Client: The target is a DUF1971 domain-containing protein from Pseudomonadota.

Target sequence: MTAPYKSTPQFTENSLPDALRNAHNTKEGVWGLLVVEEGTVRLVFHDPARTIHVRPDQPAVIPPQAIHHVEIDGPMRMHVEFYQSEPSPPVA

Starting nanobody sequence: EVQLVESGGGLVQPGGSLRLSCAASGFDFDDYFMSWVRQAPGKGLEWVATIFGDDIMIDYVDSVKGRFTISRDNAKKSLYLQMNSLRAEDTAVYYCAKDLISDNPFYYRGQGTLVTVSS

Structure prediction before any mutation:
Amino acid sequence: MTAPYKSTPQFTENSLPDALRNAHNTKEGVWGLLVVEEGTVRLVFHDPARTIHVRPDQPAVIPPQAIHHVEIDGPMRMHVEFYQSEPSPPVA
Amino acid sequence: EVQLVESGGGLVQPGGSLRLSCAASGFDFDDYFMSWVRQAPGKGLEWVATIFGDDIMIDYVDSVKGRFTISRDNAKKSLYLQMNSLRAEDTAVYYCAKDLISDNPFYYRGQGTLVTVSS
Repeated sequence: MTAPYKSTPQFTENSLPDALRNAHNTKEGVWGLLVVEEGTVRLVFHDPARTIHVRPDQPAVIPPQAIHHVEIDGPMRMHVEFYQSEPSPPVA
Repeated sequence: EVQLVESGGGLVQPGGSLRLSCAASGFDFDDYFMSWVRQAPGKGLEWVATIFGDDIMIDYVDSVKGRFTISRDNAKKSLYLQMNSLRAEDTAVYYCAKDLISDNPFYYRGQGTLVTVSS
């Protein structure tokens, strides 16, 4: 039962920063959790290449240092949470 | 109102160093991605570096890796760019940016600070 130590503001399809839309990673030891409040986004990992369709109630875990980016697929709202250990998101 | 004010530019010889500063106000500085972008004479904007949190995410354009260091001081609401081993191609107006979205006109930047690298 951990809480994030840092979170982004909420983003929409019109406000998602370039930093999240282009290849990037978190530093060692920092886990990300991509949370979709409405709509869907695609979470694309680069190595190994794979795509996760992230929906409400199904937040996606991003391991430290994993190169990834977010692709917009229509209207959405999302944010990212950051943890110092692997998050265990509840399934609604 | 979001305000971003860059400073620290100037004339420097190749191989020299400069430290740019950006004073931010009008938003919760700690919560946002902050970036440096630059515009060389007659060219478009080029992304240089981005930072989130203290160091949760830091990234640089390849041409400046190992030479430039982005940092921030959340208590002072300030963003910094330490530029070492400067080259002529680093000559540009440097801008601090909040929520950089290059294909969306609603991102914010200051008026810029000129860096000239010349013999």

Consultant: Every statement about binding is a prediction drawn from a modeled interface, so structures and outcomes alike are computed rather than measured.

Client: With each chain numbered sequentially, the first trial makes D30->E and D103->I in the nanobody. What happens?

Consultant: Predicted affinity is about the same, so the start remains the incumbent. In CDR1, position 30 hydrogen bonds to target K6 through its backbone, which either side chain allows. In CDR3, isoleucine gives up a salt bridge to target R21 but also removes a negative charge near target D18. Those effects may cancel.

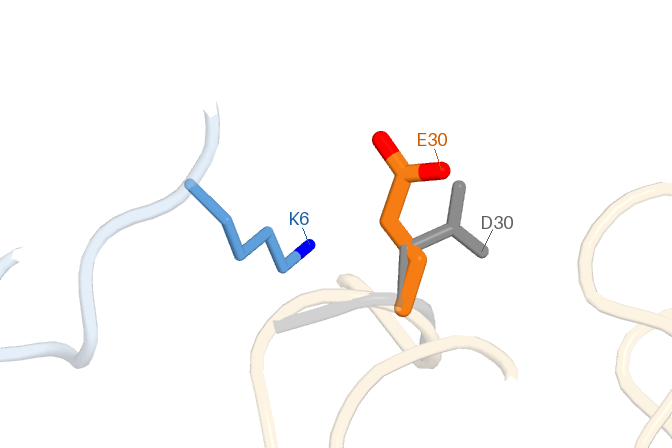
D30->E beside target K6, with the old side chain gray, the new one orange and the target blue. Here and below, any dashes link polar atoms that lie close in one sampled model; a bond that most other predictions lack is treated as absent in the text.

Client: What does L100->Y do in CDR3?

Consultant: It is predicted to boost binding, and this variant becomes the incumbent. Tyrosine keeps the backbone-to-backbone hydrogen bond with target D18 and also rests against that residue, while binder F33 gains contact with target F11. The broad ring probably gives a closer fit than leucine does.

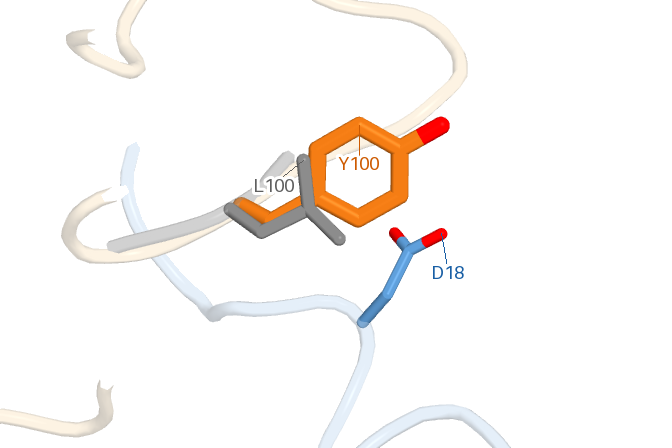
L100->Y next to target D18.

Client: And its neighbor, I101->N?

Consultant: Predicted binding holds level, and the edit is not kept. Isoleucine lies against target S15 and L16, whereas asparagine hydrogen bonds to the target's L16 backbone and to R21. This looks like an even trade of packing for polar contacts.

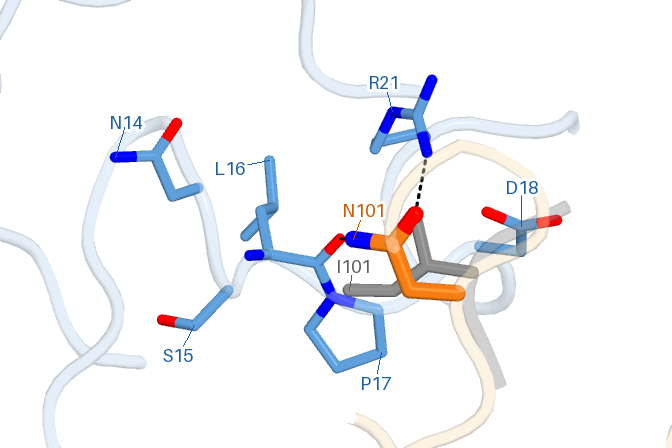
I101->N with target S15, L16 and R21.

Client: How about F106->Y, further along CDR3?

Consultant: It is expected to neither help nor hurt, so the incumbent stays. Phenylalanine has no lasting contact with the target, and tyrosine only grazes target N14. The added hydroxyl seems too peripheral to matter.

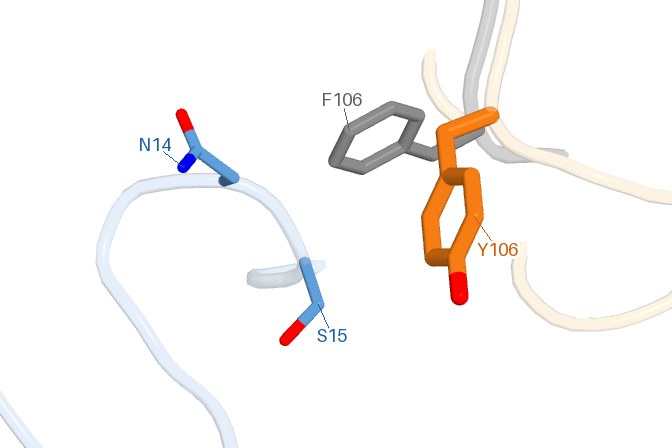
F106->Y near target N14 and S15.

Client: What comes of S102->K?

Consultant: Predicted affinity hardly moves, and serine stays. The backbone hydrogen bond to target D18 survives, but the serine's side-chain bond goes, as does the salt bridge from binder D103 to target R21. A positive charge near the acidic D18 may compensate, although no new salt bridge appears.

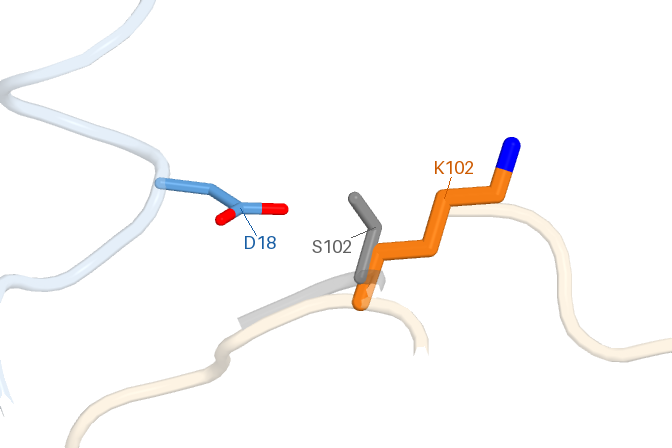
S102->K beside target D18.

Client: Back at position 106, what about F106->L?

Consultant: This is an equally good predicted binder, and the incumbent is unchanged. Leucine settles against target N14, where phenylalanine makes no steady contact. With three side chains faring alike, this position appears to contribute little.

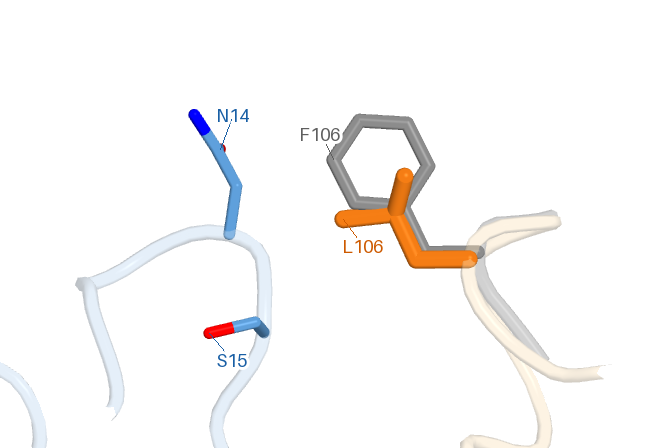
F106->L with target N14 and S15.

Client: How does I56->H in CDR2 fare?

Consultant: Predicted affinity falls sharply, so isoleucine stays. It nestles among target Y5, K6 and F82, while its backbone hydrogen bonds to the backbone of target K27. The histidine variant has no reliable modeled placement, so its contacts are unknown. A polar ring plausibly suits this largely aromatic patch poorly.

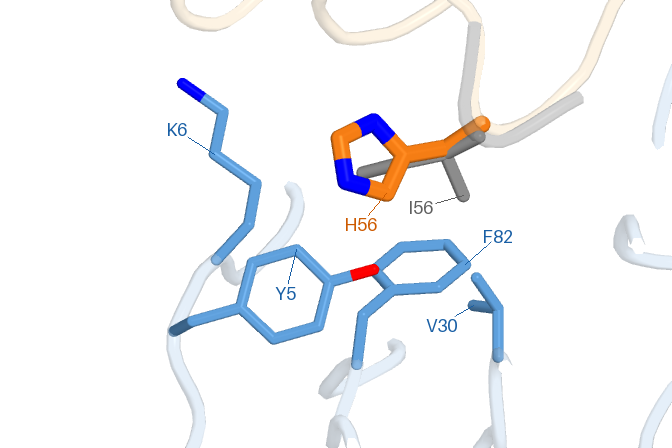
I56->H among target Y5, K6, V30 and F82.

Client: What about F33->G in CDR1?

Consultant: The variant is predicted to bind far more weakly and is set aside. Phenylalanine spans target T8, F11, A19 and L20, and glycine holds none of them. Binder M57 also loses touch with target T26 and F82. Removing the ring probably leaves a gap and loosens the packing nearby.

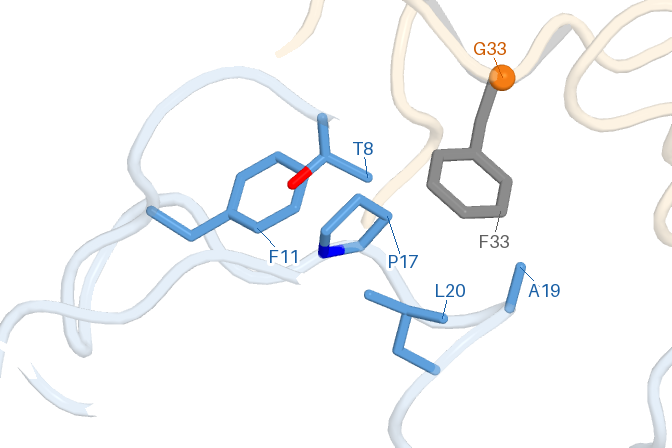
F33->G facing target T8, F11, A19 and L20.

Client: The next trial pairs M57->I with I101->N. What is the result?

Consultant: Predicted affinity rises, and both edits enter the incumbent. In CDR2, isoleucine keeps methionine's contacts with target H24, T26 and F82 but drops L20. Asparagine again swaps packing for hydrogen bonds to the target's L16 backbone and R21. Since I101->N alone makes no difference, the gain likely comes from M57->I, by itself or in combination. A stiffer, branched side chain may cost less to hold in place.

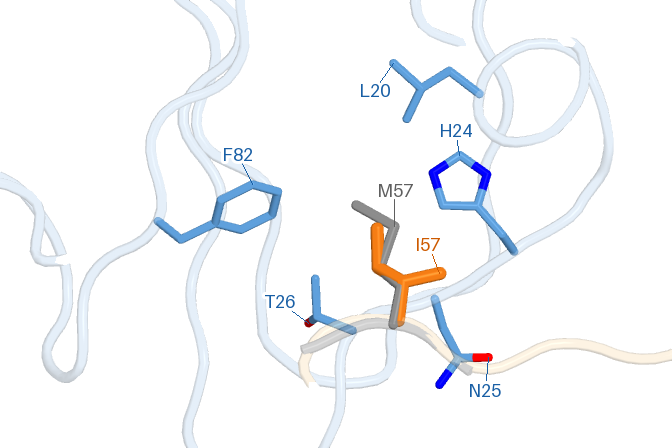
M57->I with target L20, H24, T26 and F82.

Client: What about D59->L together with N104->R?

Consultant: The pair leaves predicted binding much as it is, and neither is adopted. Aspartate only brushes target A23 and H24, while leucine sits against A19 and H24. Arginine leans on target N14 in place of a hydrogen bond to its backbone. Binder D99 gains contact with target P17, but binder Y100 loses its packing against target D18. Gains and losses seem to balance.

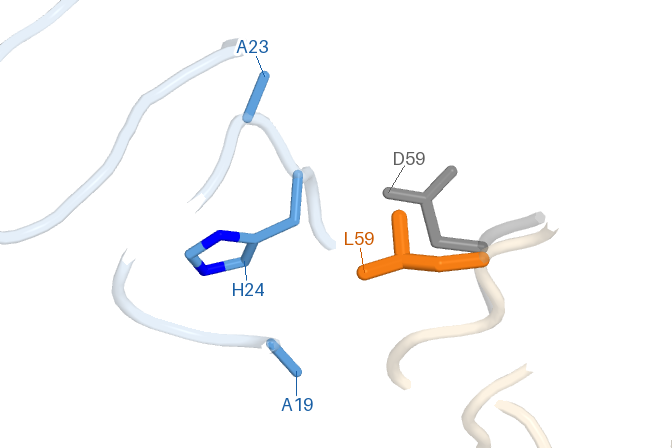
D59->L near target A19, A23 and H24.

Client: And F52->Y with I56->L, both in CDR2?

Consultant: Together they are expected to hurt badly, so the incumbent stands. Tyrosine keeps the contacts with target K6, T8 and F82, and leucine keeps isoleucine's while adding target V30. Nearby, binder D55 loses its packing and salt bridge with target K27, and binder D54 gains a backbone hydrogen bond to that lysine. The loop may shift, but the contacts do not readily explain so large a drop, and neither edit can be singled out.

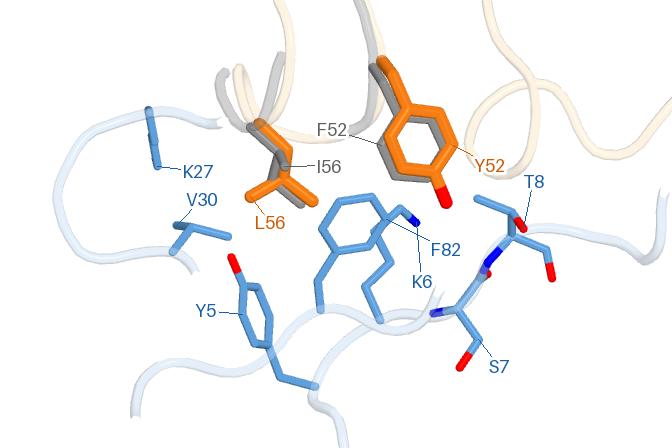
F52->Y and I56->L with target Y5, K6, T8, K27, V30 and F82.

Client: What does I56->Y do on its own?

Consultant: It makes a far poorer predicted binder and is dropped. As with histidine, the complex cannot be modeled with confidence. My inference is that the space by target Y5, K6 and F82 fits isoleucine's compact shape and accommodates rings poorly.

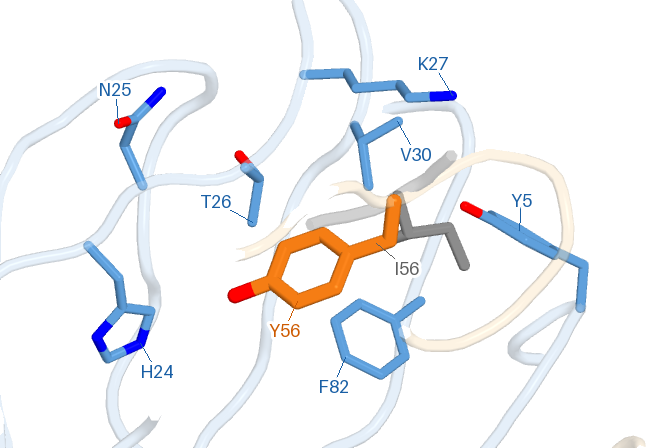
I56->Y amid target Y5, T26, K27, V30 and F82.

Client: How does N101->T compare with the incumbent?

Consultant: It is predicted to diminish binding, so asparagine stays. Threonine touches target P17 but forfeits the hydrogen bonds to the target's L16 backbone and R21, and binder D103 now sits near the like charge of target D18. Isoleucine manages without those bonds, so threonine may suffer from supplying neither them nor isoleucine's packing against target S15 and L16.

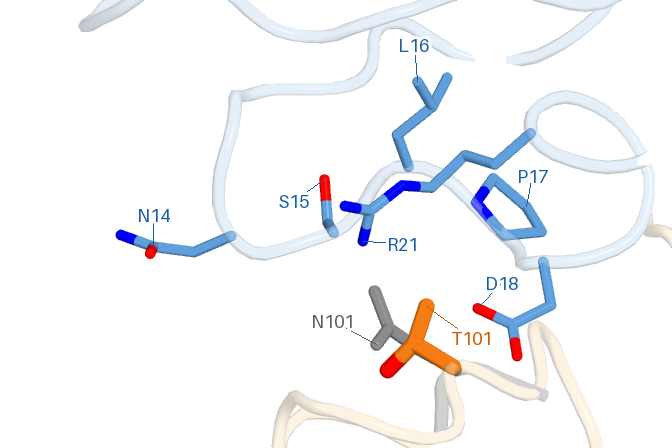
N101->T with target L16, P17, D18 and R21.

Client: What happens with I57->H?

Consultant: Predicted affinity falls a long way, and isoleucine is retained. Of target H24, T26 and F82, histidine contacts only H24, and the backbone hydrogen bond between binder I56 and target K27 disappears. Methionine and isoleucine both reach T26 and F82, which suggests that a nonpolar chain here helps seat the loop.

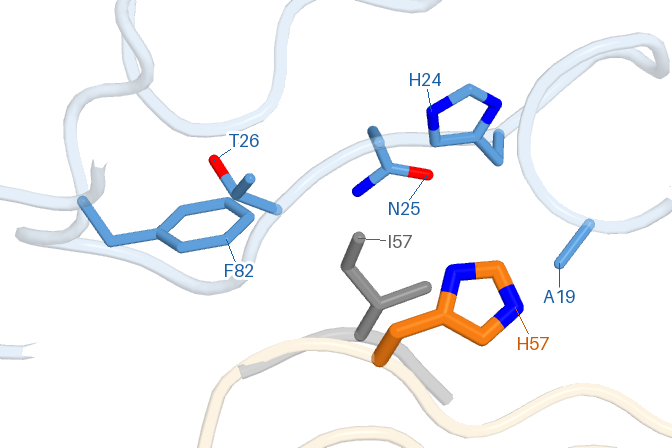
I57->H beside target H24, T26 and F82.

Client: And Y32->H in CDR1?

Consultant: This variant is predicted to bind more tightly and becomes the incumbent. Either ring rests against target P9, and binder I56 now also reaches target T26. The smaller ring may let the binder settle closer, though the contact at position 32 does not itself explain the gain.

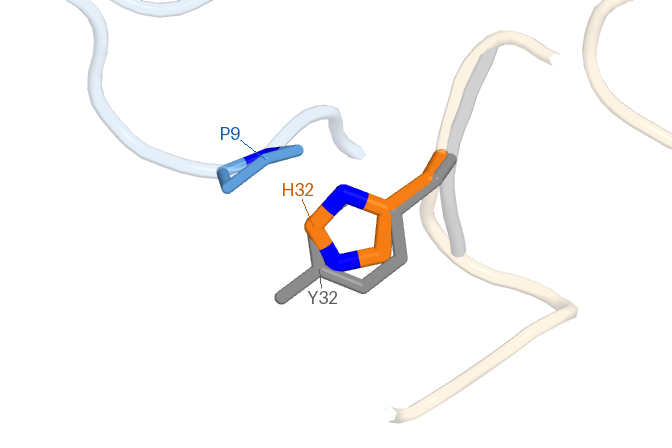
Y32->H next to target P9.

Client: What is the effect of D55->N in CDR2?

Consultant: Predicted binding is essentially unchanged, and aspartate stays. Asparagine loses the salt bridge with target K27 and only skims that residue, while binder D54 gains a backbone hydrogen bond to it. Either the new bond compensates or the salt bridge is worth little, as is common near solvent. Its loss alone is therefore unlikely to explain the result of F52->Y with I56->L.

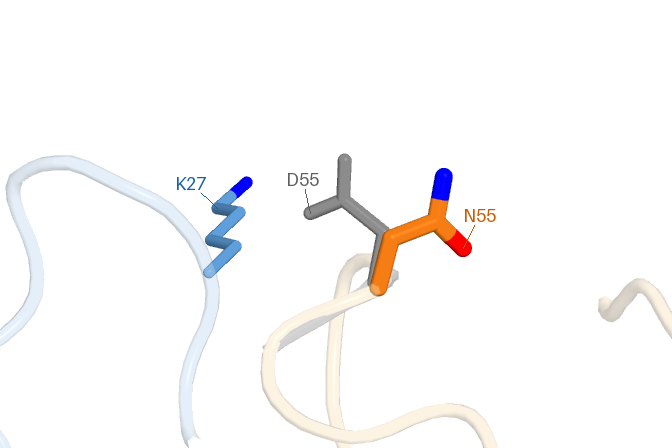
D55->N beside target K27.

Client: How about F52->I?

Consultant: It is predicted to diminish binding greatly and is not kept. Phenylalanine lies against target K6, T8 and F82, whereas isoleucine meets P17 and L20. CDR1 changes too: binder D31 loses its salt bridge to target K6, binder H32 leaves target P9, and binder F33 trades target T8 for P17. The ring appears to keep both loops aligned on the target.

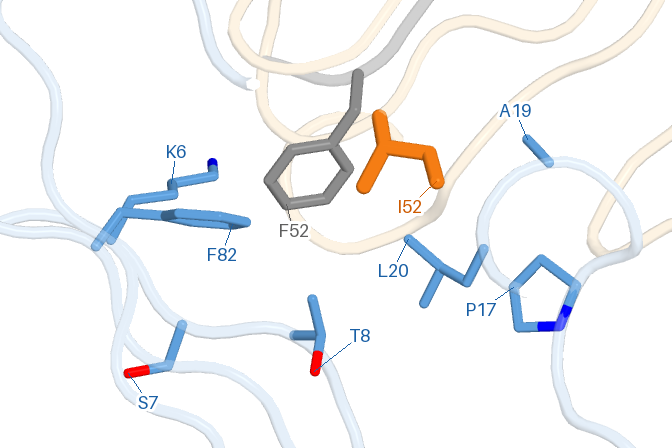
F52->I with target K6, T8, P17, L20 and F82.

Client: What does F33->M give?

Consultant: It gives a poorer predicted binder, so phenylalanine remains. Methionine keeps target L20 and picks up P17, but loses T8, F11 and A19, and binder I57 parts from target T26. A flexible nonpolar chain seems to replace only some of the ring's surface, where glycine replaces none.

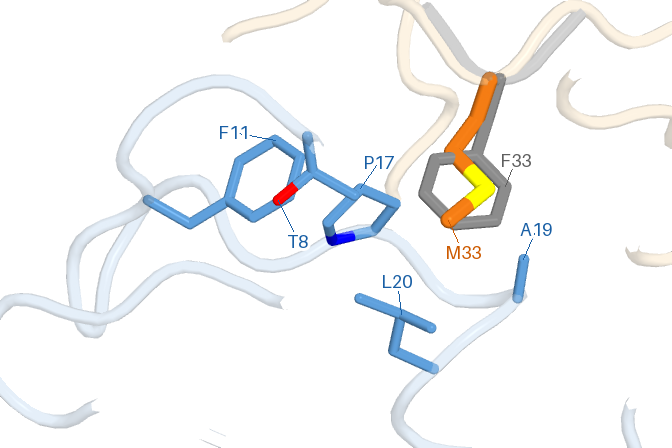
F33->M facing target T8, F11, P17, A19 and L20.

Client: Which design comes out best overall?

Consultant: It is the one carrying Y32->H, M57->I, L100->Y and I101->N, which is predicted to bind far more tightly than the start.

Final sequence: EVQLVESGGGLVQPGGSLRLSCAASGFDFDDHFMSWVRQAPGKGLEWVATIFGDDIIIDYVDSVKGRFTISRDNAKKSLYLQMNSLRAEDTAVYYCAKDYNSDNPFYYRGQGTLVTVSS

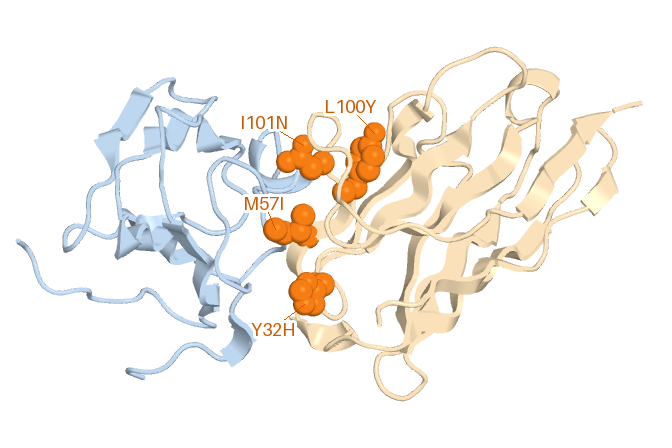
The whole final complex, with the target pale blue, the binder pale orange and the side chains that differ from the start as orange spheres.

Client: So what does this target want from a binder?

Consultant: The predictions favor a closely fitted nonpolar core from CDR1 and CDR2. That means phenylalanine at 33 over target T8, F11, A19 and L20, and phenylalanine at 52 against target K6, T8 and F82. Isoleucines at 56 and 57 complete the packing around target T26 and F82, with the backbone of 56 bonded to target K27.

Around that core, they favor histidine at 32 against target P9 and tyrosine at 100 against target D18. At 101, asparagine bonding to the target's L16 backbone does better than threonine, though it ties with isoleucine when changed alone. Binder positions 55, 102 and 106 tolerate the substitutions tried, as do 30, 59, 103 and 104 in paired edits, and the salt bridges to target K27 and R21 appear dispensable.

The predictions argue against removing the aromatic ring at 33 or 52, placing histidine or tyrosine at 56, or placing histidine at 57. Even the mild-looking pair of F52->Y and I56->L is expected to hurt badly, so in this core exact shape seems to matter as much as nonpolar character.